Side-chain replacements in a nanobody against the putative monooxygenase ycnE

The target was the putative monooxygenase ycnE from Bacteroidales: MKRIIRNGLLLCAFCAVLSSVSSCQEKKEAAVAGDTPEVVAKSATVATGEELLIVAHVTVKPEFEAEVIEAFQAVVSETRKEPGNISYNLYQDINDPLKFTFVEEWKSQEAIQSHSASEHFQTFAKAIDGKADLDVSTLKQTF

The starting nanobody, numbered sequentially along its chain, was: QVQLVESGGGLVQPGRSLRLSCAASGYTSLLLLMAWYRQAPGKQRELVASINFYGFTDYADSVKGRFTISRDNGKNTVYLQMNSLKPEDTAVYYCNVDEEDYWGQGTQVTVSS

In silico complex, binder last:
Amino acid sequence: MKRIIRNGLLLCAFCAVLSSVSSCQEKKEAAVAGDTPEVVAKSATVATGEELLIVAHVTVKPEFEAEVIEAFQAVVSETRKEPGNISYNLYQDINDPLKFTFVEEWKSQEAIQSHSASEHFQTFAKAIDGKADLDVSTLKQTF
Amino acid sequence: QVQLVESGGGLVQPGRSLRLSCAASGYTSLLLLMAWYRQAPGKQRELVASINFYGFTDYADSVKGRFTISRDNGKNTVYLQMNSLKPEDTAVYYCNVDEEDYWGQGTQVTVSS
């Protein structure tokens, strides 16, 4: 009946569905390098009242900085592909280069639970284990 | 070497409150799920409440609305606020991490007049 695919690698078919998110288009004021950064805005969706914000503070141990930053890049890239993710952004403290903050928006609790079970999150969690400290807040908008 | 240390139990009258704490130490991995269980004399250990890394909670029906689980990820510590205590809440309370078969000494909660 159903065939388990052993060679699922070949599917590079993009659903590069650029959803029309006008409100997020404003700007890339990145004064960086002068090249235009590629900003992929997620589609605007109807708010359901189930949306959640995650703020995760990460303090990286100095001896592991390079490999933890590499792990950050991987998890950000894959997480933004999740249909339940509204946004997933990483920020660095302006005074302490070892302090980072994830600011994440999710469609629902179920979306966050799917994220936590994903291969890219499990890989990230394992990669930073013992190399960084995390403090996570999951928030609902009140006003 | 991992260690679970429960505290905050005691003898209280019905209708009173207690706050339990559990410090988890010696773990080298992220603690994805923290929970409180309880065991009354002659009974099996039962789940009371759980809280995952993102703060999503689950409660046994018998404690919903009276007990509140919370955690401090920076300290690897889980708490149980127990309000409106009843005699049937009398048990040894244990914390647990990631559903592993490892248990500390627990903390005794006794609710009686």

All structures and binding effects here were predicted from computer models, and none was measured.

1. The first mutant, F53I in CDR2, was predicted to make the binder more potent than the starting design. Isoleucine kept phenylalanine's contacts with target Leu134 and Val136, while the binder resettled, bringing its Leu30 against target Ile128 and Leu134 and its Phe56 against target Gln113. The smaller hydrophobic side chain may have allowed a closer fit. This mutant became the template, the best design so far and the basis for further replacements.

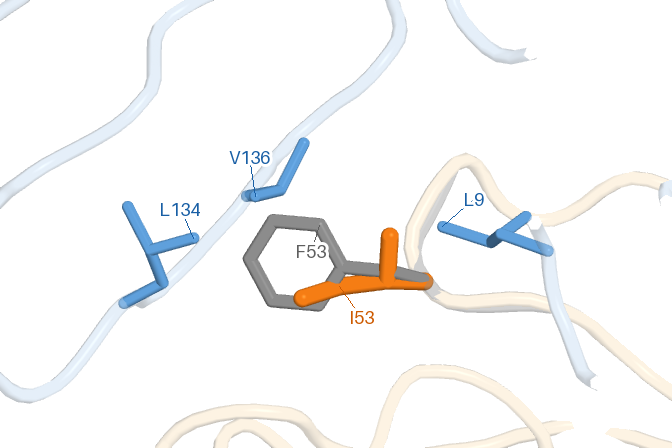
F53I near target Leu134 and Val136, with the old binder laid onto the new pose, the old side chain gray, the new one orange and target residues blue. Dashes in these pictures mark polar contacts in a single prediction; a bond that most other predictions lack is treated as absent in the text.

2. Y54F, also in CDR2, came out as probably tighter than the template in the models. Both rings lay against target Ile54, Ile112 and Val136, and the backbone hydrogen bond to target Thr138 remained. Phenylalanine also reached target Ser116 and Phe121, suggesting that this largely nonpolar patch preferred a ring without a hydroxyl. The replacement was kept.

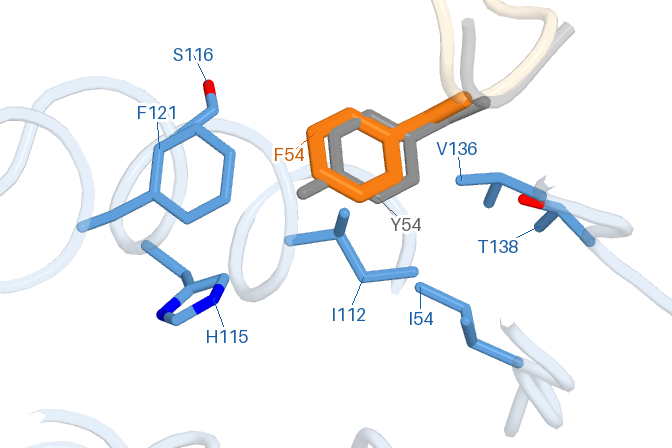
Y54F among target Ile54, Ile112, Ser116, Phe121, Val136 and Thr138.

3. Following N52Y in CDR2, the target was expected to be bound less well than by the template. Asparagine had no steady partner, whereas tyrosine met target Phe14 as the binder moved. Accommodating the bulky ring may have cost more than that contact returned, and Asn52 stayed.

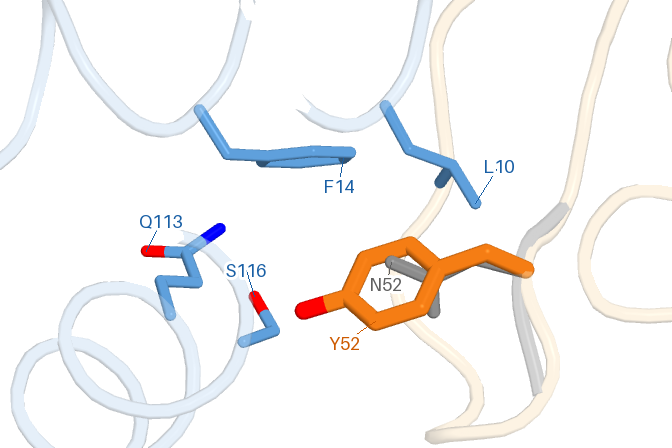
N52Y near target Leu10, Phe14, Gln113 and Ser116, with the old binder laid onto the new pose.

4. I53H made the binder far less potent than the template in the prediction. Histidine gave up isoleucine's contacts with target Leu134 and Val136 and lay against target Phe121 instead. A polar ring probably suited those hydrophobic strand residues poorly. Ile53 was retained.

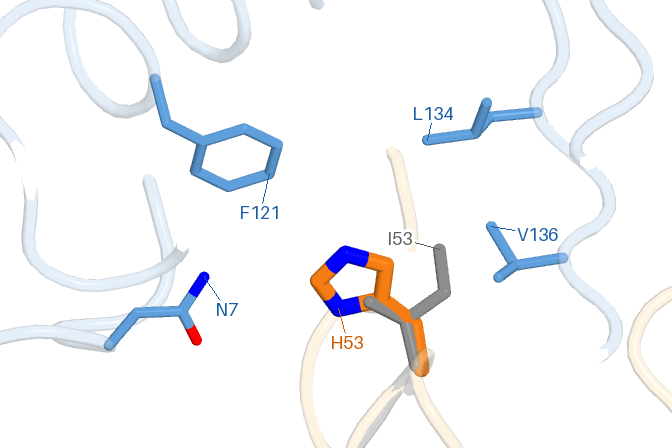
I53H near target Phe121, Leu134 and Val136, with the old binder laid onto the new pose.

5. L30I and L32M in CDR1, together with D98N in CDR3, gave tighter predicted binding than the template. Residue 30 exchanged packing against target Ala125 and Asp129 for Leu134, keeping its contact with Ile128 and its backbone hydrogen bond to Asp129. Met32 reached target Phe121, where leucine had made no steady contact, and residue 98 had no regular partner in either form. Improved nonpolar packing by CDR1 was a plausible reason, but no replacement was tested alone. All three entered the template.

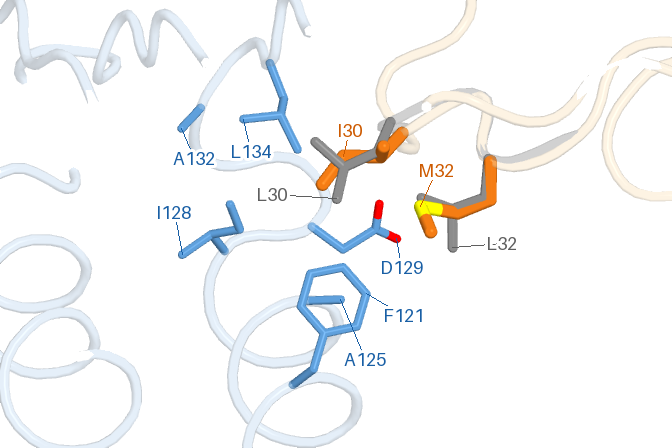
L30I and L32M near target Phe121, Ala125, Ile128, Asp129 and Leu134, with the old binder laid onto the new pose.

6. Following L33A in CDR1, F54Y in CDR2 and E99G in CDR3, modelled binding was far worse than the template's. Positions 33 and 99 had no steady target contact before or after, while Tyr54 lost target Phe121. Binder Leu31 gained target Phe121 and Ala125, but Ile30 lost its hydrogen bond to target Asp129, Met32 left target Phe121, and Ile53 left target Leu134. The disturbance seemed to spread across both loops, though it could not be assigned to one replacement. None was kept.

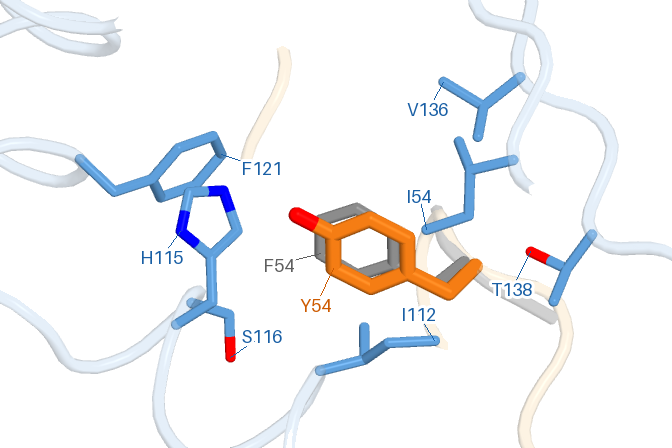
F54Y among target Ile54, Ile112, Ser116, Phe121 and Val136.

7. D58A in CDR2 was predicted to leave the binder about as potent as the template. Neither aspartate nor alanine engaged the target consistently, so the charge apparently mattered little. The template was unchanged.

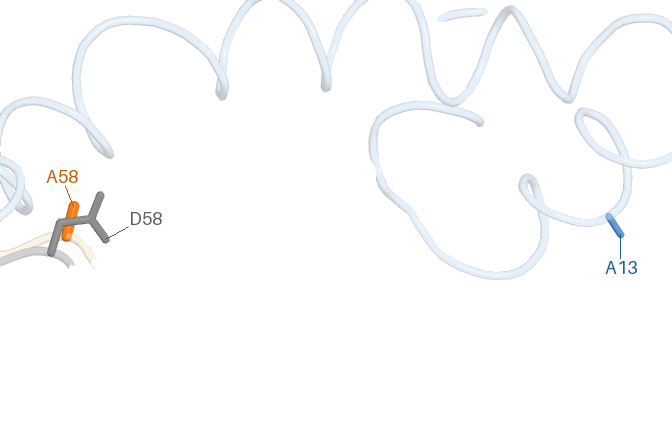
D58A shown with target Ala13.

8. I30P in CDR1 was computed to be probably looser than the template. Proline still touched target Leu134 but lost Ile128 and the backbone hydrogen bond to Asp129, plausibly because it has no amide hydrogen to donate. A new hydrogen bond from binder Ser29 to target Asp129 apparently did not compensate, and Ile30 stayed.

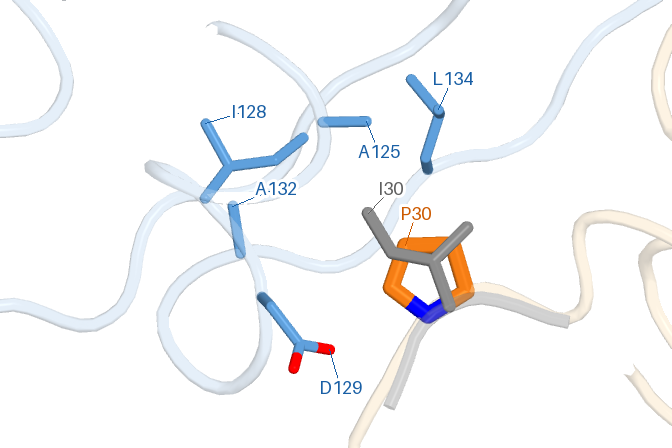
I30P near target Ile128, Asp129 and Leu134.

9. Following D101R in CDR3, the target was expected to be bound about as well as by the template. Aspartate had only grazed target Arg3, and arginine found no lasting partner. The position seemed too peripheral for a charge reversal to matter, and the replacement was not adopted.

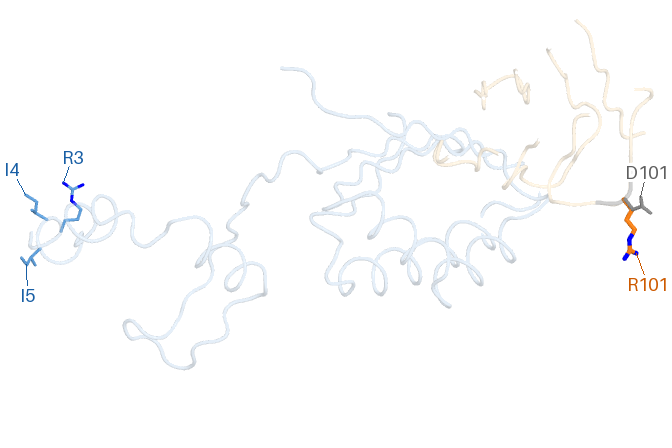
D101R near target Arg3, Ile4 and Ile5.

10. N52D and F54Y in CDR2, with E99K in CDR3, lowered predicted potency relative to the template. Positions 52 and 99 made no steady target contact in either form. Tyr54 again lacked the contact with target Phe121 while preserving the rest. That agreed with the earlier preference for phenylalanine, although the charge changes could also have contributed. The template stood.

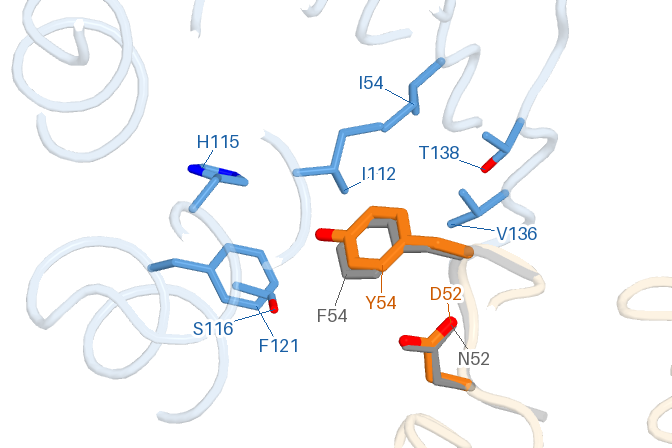
F54Y and N52D with target Ile54, Ile112, Ser116, Phe121 and Val136.

11. T57P in CDR2 emerged from the modelling as probably tighter than the template. Neither residue touched the target steadily, so the contacts did not explain the gain. Proline restricts the backbone and might have steadied the loop beside binder Phe56. It was carried forward.

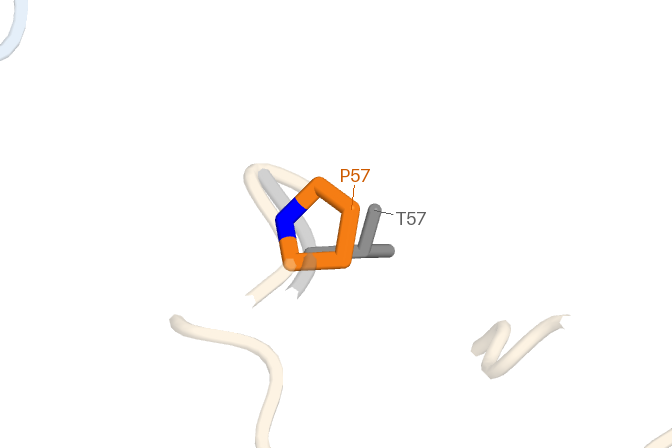
T57P, with no target residue close enough to be drawn.

12. Following I53Q, predicted binding fell far below the template's. Where isoleucine had rested on target Leu134 and Val136, glutamine only brushed Ser116, Phe121 and Val136. Binder Ile30 and Leu31 gained target Ala125, but Ile30 lost its hydrogen bond to target Asp129, and Met32 and Phe54 both lost target Phe121. As with histidine, a polar side chain seemed unable to seat itself here. Ile53 remained.

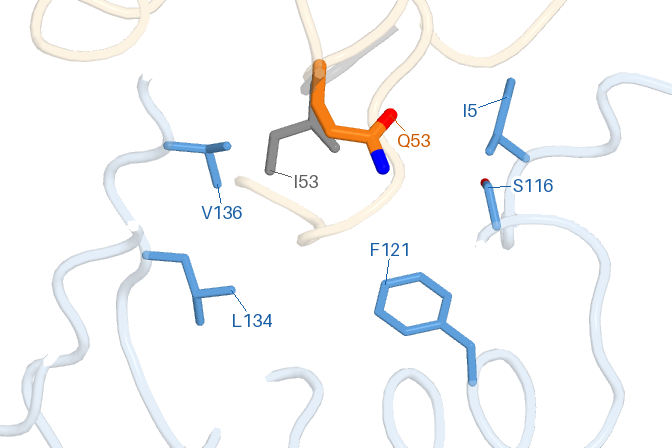
I53Q near target Ser116, Phe121, Leu134 and Val136.

13. F54L was predicted to render the binder far less potent than the template. Leucine preserved the backbone hydrogen bond to target Thr138 but lost all the ring's packing against target Ile54, Ile112, Ser116, Phe121 and Val136. Hydrophobicity alone appeared insufficient without the reach and flat face of the ring, and Phe54 stayed.

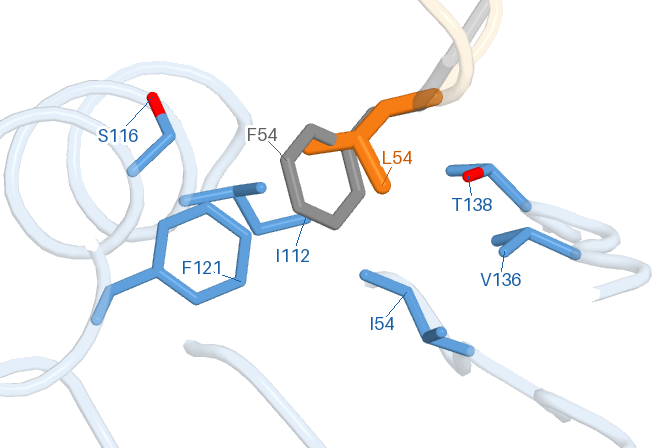
F54L among target Ile54, Ile112, Ser116, Phe121, Val136 and Thr138.

14. I30S in CDR1, with I53L and F56L in CDR2, was modelled as far looser than the template. Ser30 kept the backbone hydrogen bond to target Asp129 but lost Ile128 and Leu134. Leu53 held target Val136 but lost Leu134. Leu56 retained the target's helical Gln109, Ile112 and Gln113 but no longer reached its strand residues Leu52 and Thr138. Thinner packing probably explained the decline, though each replacement's share was unknown. None was kept.

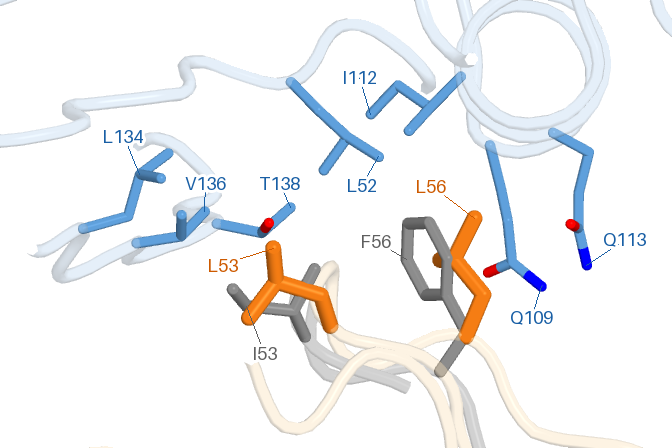
F56L and I53L with target Leu52, Gln109, Ile112, Gln113, Leu134, Val136 and Thr138.

15. Following F54S, the target was expected to be bound far worse than by the template. The mutant could not be placed reliably on the target, so its contacts were unknown. Small, polar serine presumably could not fill the space that phenylalanine had occupied between the target's helical and strand residues. The template was retained.

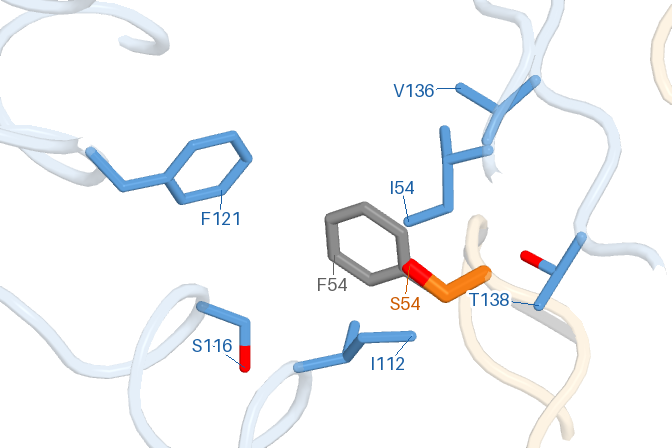
F54S laid onto the earlier design's pose, with target Ile54, Ile112, Phe121 and Val136.

The best design overall was mutant 11, which carried L30I, L32M, F53I, Y54F, T57P and D98N. It had a confidently modelled interface and was predicted to bind far better than the starting nanobody.

Its sequence was: QVQLVESGGGLVQPGRSLRLSCAASGYTSILMLMAWYRQAPGKQRELVASINIFGFPDYADSVKGRFTISRDNGKNTVYLQMNSLKPEDTAVYYCNVNEEDYWGQGTQVTVSS

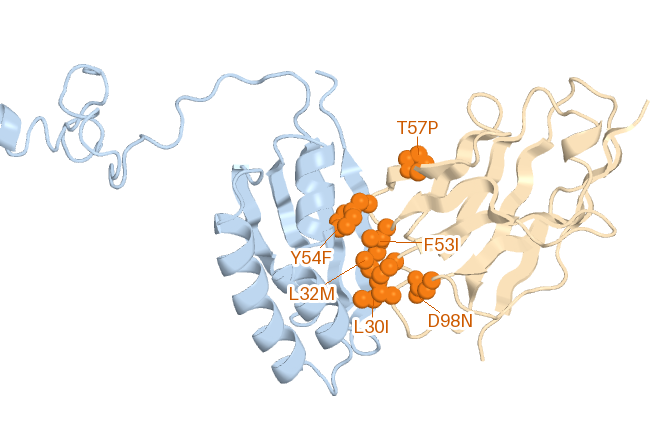
The whole final complex, with the target pale blue, the binder pale orange and side chains that differ from the start as orange spheres.

The predictions favored a binder that covered the target's largely hydrophobic helix and strand surface with CDR1 and CDR2. The clearest preferences were for isoleucine at binder position 53, against target Leu134 and Val136, and phenylalanine at 54, spanning target Ile54, Ile112, Ser116, Phe121 and Val136. Position 30 appeared to need a hydrophobic side chain and a backbone able to hydrogen bond to target Asp129. Binder Phe56 and Met32 extended the packing, though neither was tested alone, and Pro57 was favored without steady contact. In the final model, binder Thr28 and framework Asn73 also hydrogen bonded to the backbones of target Gly130 and Val136, respectively.

The predictions argued against polar side chains or a return to phenylalanine at binder position 53, tyrosine or smaller residues at 54, proline at 30 and tyrosine at 52. Changing the charge at 58 or 101 offered no predicted benefit.